# Mutations in a minibinder against ApaG

Target, protein ApaG from unclassified Enterobacteriaceae: MQLLSQVYIKVQSMYLESQSTPEQHRYVFAYTMKIHNISKKILQLISRYWIITNGNGKITQIHGEGVAGKKPYINPGNNFYYTSGTVLETPIGIMQGHYIMVDENNDVFHVEIPIFRLAIQTYIH

Starting minibinder, 66 residues: EDEEMERQGKEAERFLKEFREALKKRGADNAEEIRKIIEELRKKFPNIDENFFTEVLLRRLRRLLR

Modelled complex:
Amino acid sequence: MQLLSQVYIKVQSMYLESQSTPEQHRYVFAYTMKIHNISKKILQLISRYWIITNGNGKITQIHGEGVAGKKPYINPGNNFYYTSGTVLETPIGIMQGHYIMVDENNDVFHVEIPIFRLAIQTYIH
Amino acid sequence: EDEEMERQGKEAERFLKEFREALKKRGADNAEEIRKIIEELRKKFPNIDENFFTEVLLRRLRRLLR
């Protein structure tokens, strides 16, 4: 386990109104991940773990190999972007988790994903 | 400030628009044709995640696969 951050993560989410059916308690969101390699080593993303909590407290855990059908290598100083989606039973929820990555020396480490909110904009106040 | 992140954030909506247009234009009404459209769009939108297809499109695909 490394004590210094090697990756900076930024997230932006959006509500997909056209894909949602609130009367059926289905709220669809997209989220874009920016994964920035701030180290001097080539990093490879191996897997991801998500914990999704909706507005009524229900928790869903998701494990996945890679992202966007690949296990990308990210060169020093470069970014990798992907966009995914999820469906909540409530108009607000949160996501958190981590990636498992490996560097060019085959050292495995976790990258924490900053907790972020999924919300319909008008619901936030 | 991050123009690339903003562009990537709009990819899901663009994918959904093209998916709906392809379904209508090609008259897709079975699983094989819908999967073919998805595979073509995945090549055009390589950074859209597979969970987006399973989580967002599941209701539509389930209806069309009946």

The site lay mostly on the target's strands. The binder's first helix crossed target K10, K34 and Y81, a binder loop paired its backbone with target T83, and the third helix rested against target L16, V28 and G85.

All structures and changes in binding described here were computed, not measured. Each step mutated the reference, the best binder up to that point.

## Step 1: R42A and F52L

Given R42A and F52L, binding was expected to diminish. In the third helix, F52 had rested on target L16, S84 and G85, whereas leucine reached only S84. Position 42, in the second helix, made no lasting contact in either form. Losing the ring was the likelier cause, though the mutations were not separated. Neither was kept.

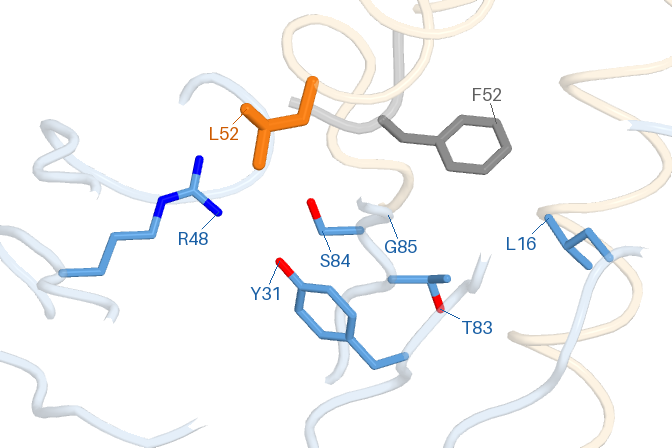
F52L, with the old side chain in gray, the new one in orange and target residues, including L16, S84 and G85, in blue. Each close-up shows one of several predicted models, with close polar atoms joined by dashes; a bond that most other predictions lack is treated as absent in the text.

## Step 2: F52H

F52H appeared to impair predicted binding severely. Histidine left the phenylalanine's patch for target I62, and binder E50 lost its salt bridge to target R48 and its hydrogen bonds to the target backbone at A68 and G69. A smaller, more polar ring probably suited the patch poorly.

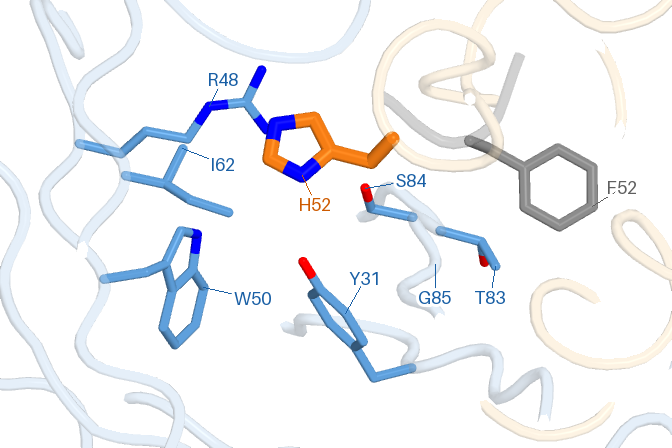
F52H near target R48, I62, S84 and G85.

## Step 3: E6D

Built from the starting design, the E6D variant was predicted to bind neither more strongly nor more weakly. Glutamate in the first helix had only grazed target Q12, while aspartate hydrogen-bonded to it. Such a bond may gain little over bonding to water. The reference was unchanged.

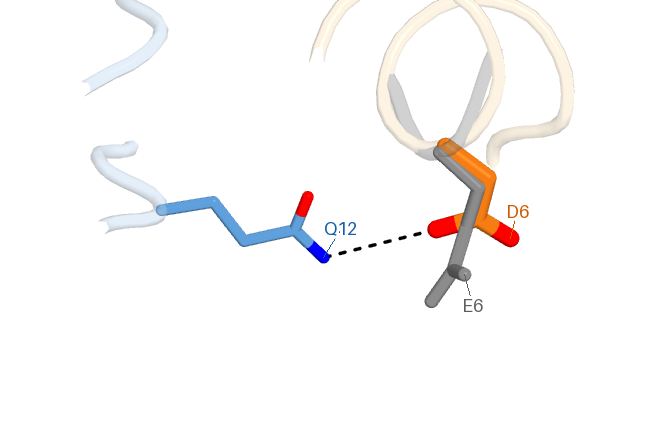
E6D beside target Q12.

## Step 4: N47R

The N47R variant's modelled engagement with the target intensified. This loop position kept its hydrogen bonds to the backbone of target Y81 and T83, and the longer side chain now lay against target F80. That packing, perhaps helped by new contacts from binder Q8 and R60, seemed to outweigh the nearby positive charge of target K70. The variant became the reference.

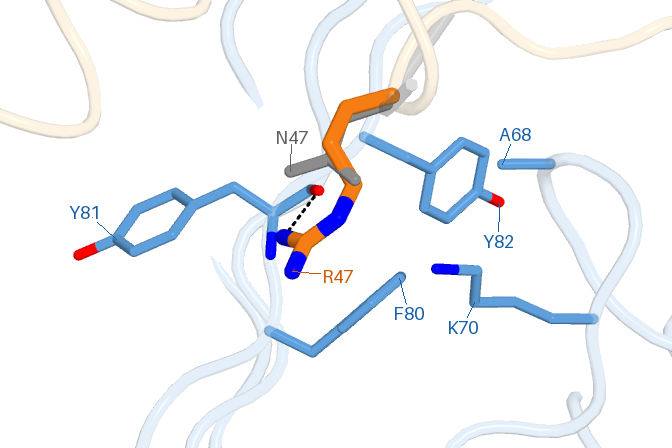
N47R with target K70, F80 and Y81.

## Step 5: R60V

With R60V, weaker binding was expected. Arginine had reached from the third helix to lie along target R26 and hydrogen-bond to the backbone of target Q19. The short valine did neither. Those contacts may have been worth more than relief from the repulsion between two arginines, and R60 stayed.

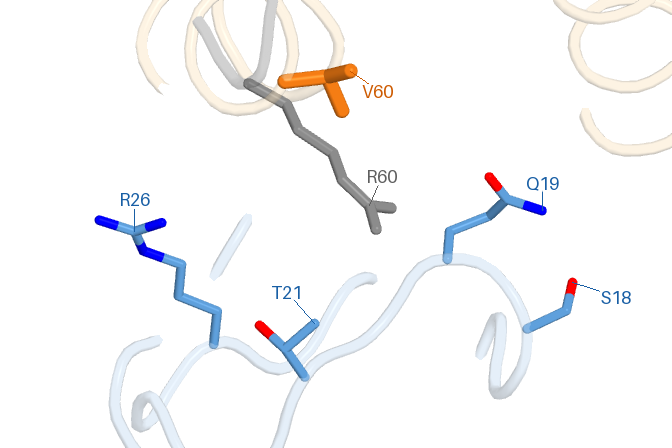
R60V near target Q19 and R26.

## Step 6: G9L and R47V

Together, G9L and R47V appeared to impair computed binding. Glycine in the first helix had scarcely met the target, and leucine filled the space over target Q12 to M14 and A30 to T32. Valine kept the backbone pairing with target T83 but gave up target F80 and Y81. Either the loop's losses or crowding by leucine could have been responsible, and both mutations were dropped.

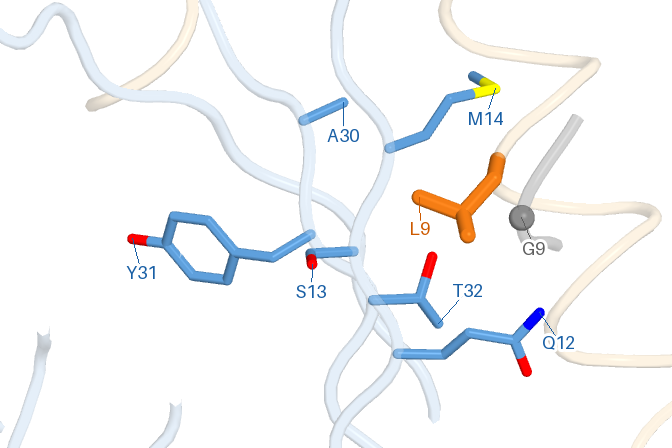
G9L over target Q12, M14, A30 and T32.

## Step 7: E4I and R20Q

Made from the reference, the variant with E4I and R20Q was predicted to be about its equal. Isoleucine leaned on target Y81 as glutamate had. Farther along the first helix, glutamine gave up only a glancing approach to target S18 and Q19. Neither original charge seemed essential, and the pair was not adopted.

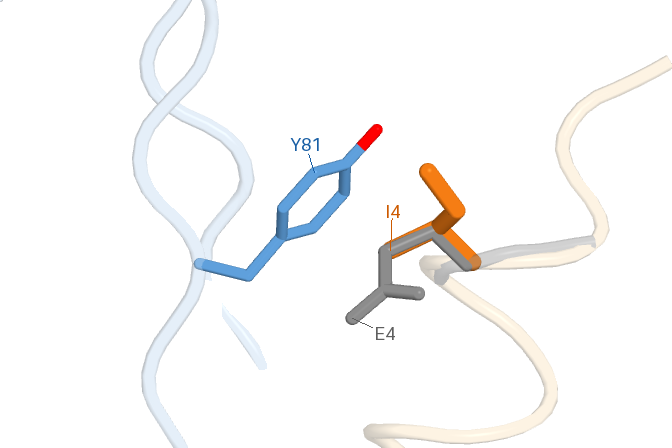
E4I against target Y81.

## Step 8: D2E

The D2E variant's predicted engagement faded sharply. Near the start of the first helix, aspartate had nestled against target K34, forming a salt bridge with it and a hydrogen bond with target Y81. Glutamate traded all of this for a salt bridge to target K10. Since the charge was the same, side-chain length probably mattered. D2 was retained.

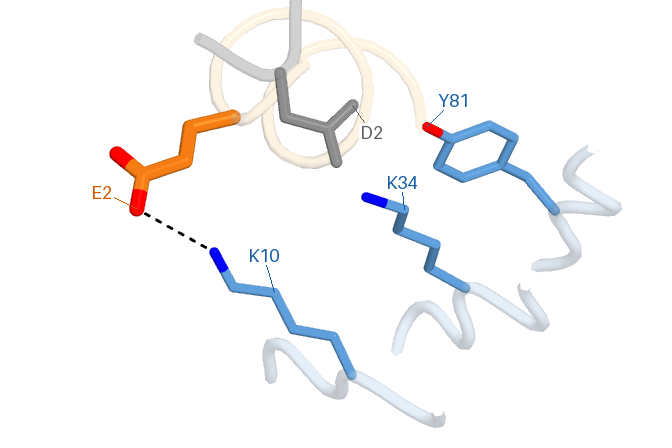
D2E among target K10, K34 and Y81.

## Step 9: D2E and N51Q

Given D2E with N51Q, greatly diminished binding was expected. Glutamate again turned to target K10 in place of K34 and Y81. In the third helix, glutamine came near more of the target than asparagine had, but only loosely. D2E alone had caused a large loss, and N51Q evidently did not rescue it.

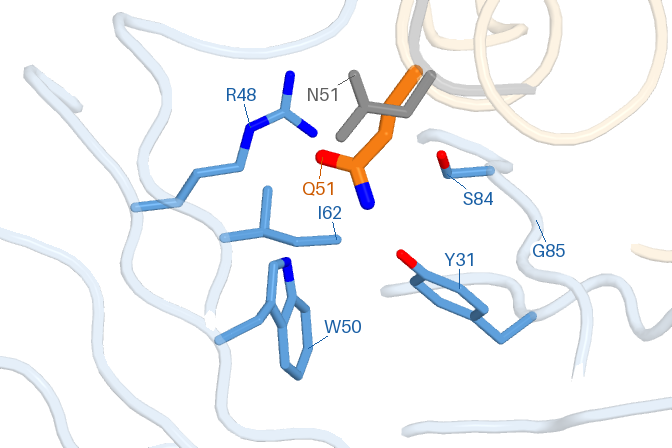
N51Q near target Y31, R48, W50 and I62.

## Step 10: R63Y

R63Y appeared to have essentially no effect on modelled binding. Late in the third helix, arginine had hydrogen-bonded to target Q24 while sitting close to the positive target R26. Tyrosine made no persistent contact, so the lost bond and lost repulsion may have cancelled. The reference stood.

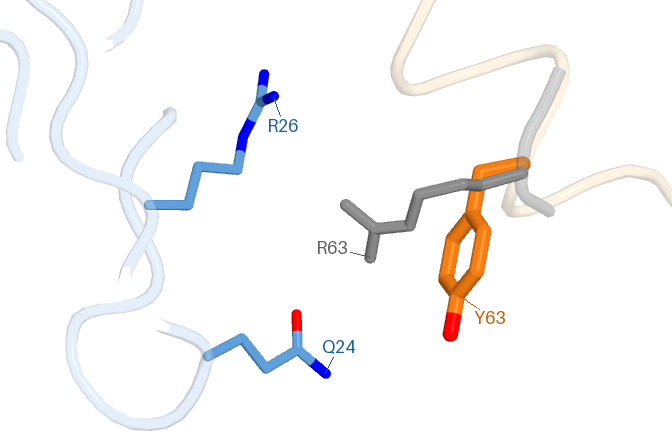
R63Y near target Q24 and R26.

## Step 11: L16F and E55K

Derived from the reference, the variant with L16F and E55K was predicted to be much the weaker binder. Phenylalanine in the first helix touched target Q19 as leucine had. In the third helix, E55 had skimmed target R26 and V87, while lysine held neither. Binder R47 also lost its hold on target F80 and Y81. Positive charge near target R26 or extra bulk at binder position 16 could have been to blame.

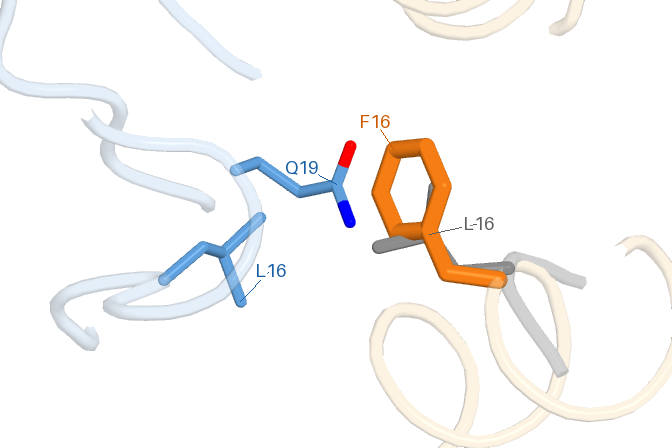
Binder L16F beside target L16 and Q19.

## Step 12: D2F and M5N

With D2F and M5N, computed engagement fell steeply. Phenylalanine touched target K10 but could not replace the aspartate's bonds to target K34 and Y81. Methionine had spread across target K10, V11, Q12, T32, K34 and Y81, and asparagine held none of them. The first helix seemed to have lost two anchors at once.

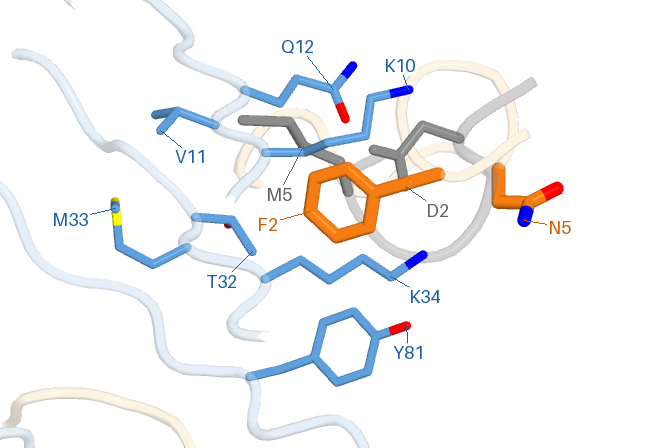
M5N and D2F near target K10, K34 and Y81, with the old binder laid onto the new pose.

## Step 13: F52H and E55H

Given F52H and E55H, far poorer binding was expected. The variant could not be placed reliably on the target, so its contacts offered no explanation. F52H, which removed the phenylalanine resting on target L16 and S84, had already been very damaging alone. The share of E55H remained unknown.

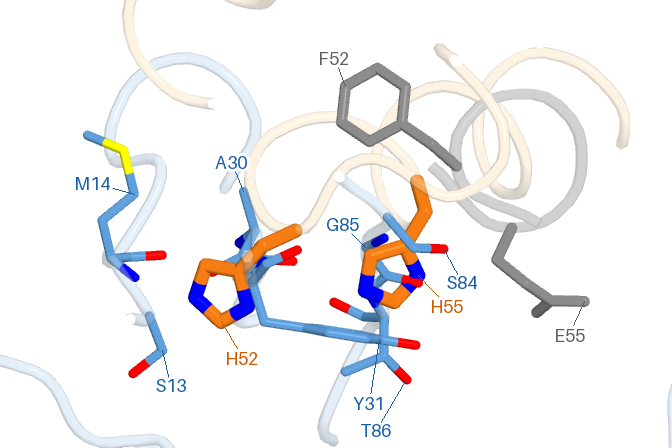
F52H and E55H near target A30, S84 and G85, with the variant laid onto the earlier design's pose.

## Step 14: R47I and F52L

R47I with F52L appeared to weaken predicted binding greatly, and again no trustworthy arrangement emerged. The pair removed both the arginine that lay on target F80 and the ring that lay on target L16 and S84. Disturbing neighbouring anchors was a plausible cause, but their effects could not be separated. The N47R design remained the reference.

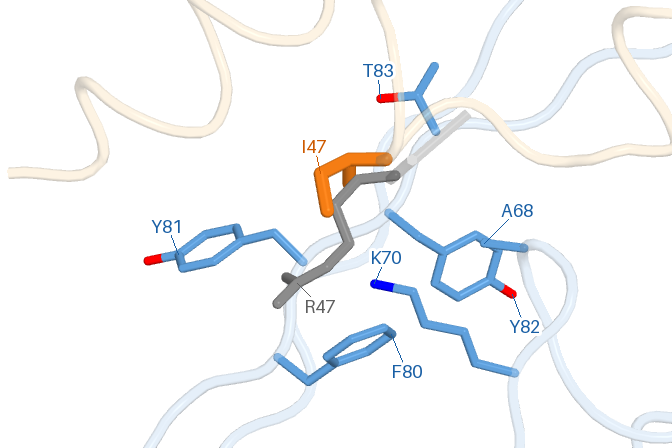
R47I with target K70, F80 and T83.

## Step 15: M5D and E55I

Built from the reference, the variant with M5D and E55I was predicted to be by far the stronger binder. Aspartate replaced methionine's broad packing with salt bridges to target K10 and K34 and a hydrogen bond to target Y81. Isoleucine settled onto target V28, G85, T86 and V87, where glutamate had hardly engaged.

Both made chemical sense, placing an acid between two lysines and a hydrophobic side chain between two valines, but neither was tried alone. Both were carried forward with N47R as the new reference.

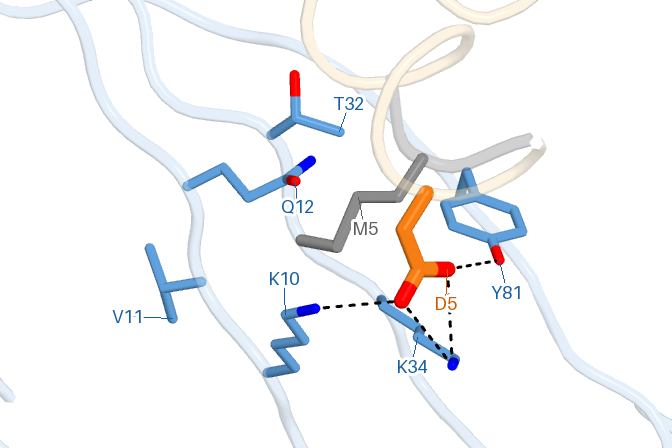
M5D among target K10, Q12, K34 and Y81.

## Step 16: G9M and R47I

With G9M and R47I, predicted engagement faded markedly. Methionine covered target Q12, S13, M14 and T32, a surface glycine had barely reached, while binder D5 lost some of its contacts. Isoleucine kept only the backbone pairing with target T83. As in step 6, added packing did not make the pair favorable, and the blame could not be divided.

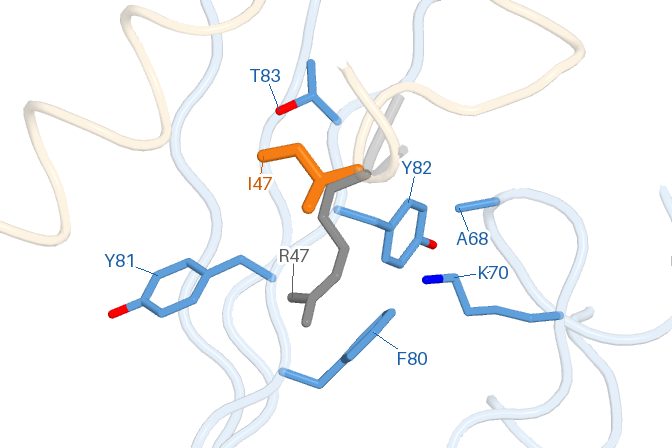
R47I near target F80, Y81 and T83.

## Step 17: L16Y

Given L16Y, binding was expected to be much diminished. The binder's leucine had sat against target L16 and Q19. No dependable placement was found for the tyrosine variant, so a poor fit of the larger, more polar ring was only a guess. Leucine stayed.

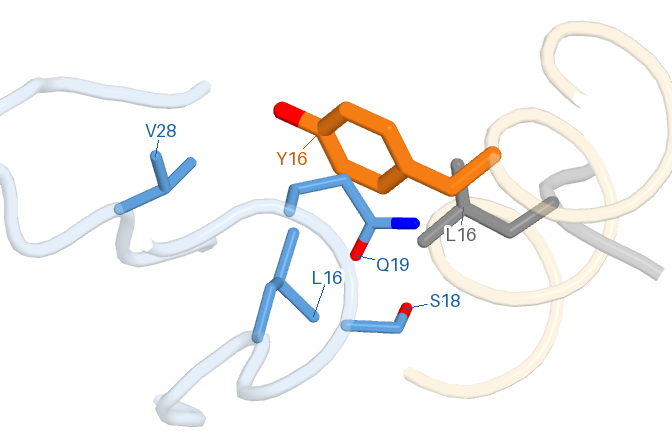
Binder L16Y near target L16, S18, Q19 and V28.

## Step 18: Q8S and I55W

Q8S and I55W appeared to impair modelled binding heavily, and the binder shifted on the target. Tryptophan merely brushed target R26 and V87, abandoning the isoleucine's patch. In the first helix, serine touched target T32 but lost glutamine's contact with target Y81, and binder D5 lost its salt bridge to target K34. Tryptophan may have been too large, though Q8S could also have contributed. Neither was kept.

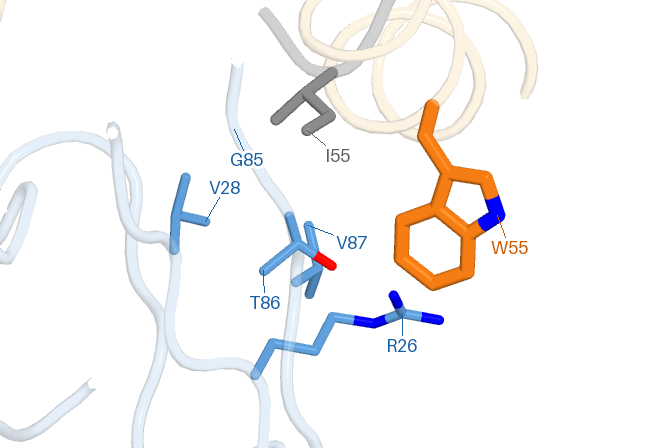
I55W near target R26, V28 and V87.

## The final design and what ApaG wants from a binder

The best design carried M5D, N47R and E55I. It was predicted to bind far better than the start, with a confidently modelled interface.

Final sequence: EDEEDERQGKEAERFLKEFREALKKRGADNAEEIRKIIEELRKKFPRIDENFFTIVLLRRLRRLLR

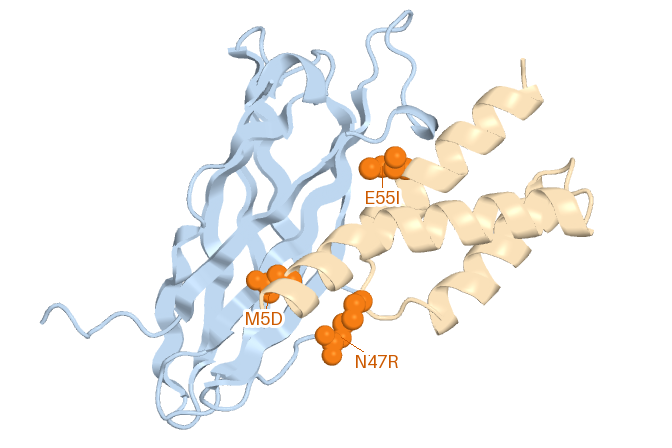
The whole final complex, with the target in pale blue, the binder in pale orange and the side chains of M5D, N47R and E55I as orange spheres.

In the binder's first helix, the predictions favored short acids at positions 2 and 5, near target K10, K34 and Y81, and leucine at 16. D2 was tested only before D5 arrived, and in the final complex binder E1 and D5 made the salt bridges to target K34. In the loop, they favored arginine at 47 against target F80, with the backbone paired to target T83. Binder D49, never mutated, shared that pairing and bridged to target R48. In the third helix, they favored hydrophobic side chains of fitting size: phenylalanine at 52 and, introduced together with D5, isoleucine at 55.

The predictions disfavored glutamate at binder position 2, tyrosine at 16, histidine at 52 and valine at 60. On the weaker evidence of paired mutations, they also disfavored leucine at 52, bulk at 9 combined with a branched residue at 47, and lysine or tryptophan at 55. The substitutions tried at 4, 6, 20 and 63 made little predicted difference.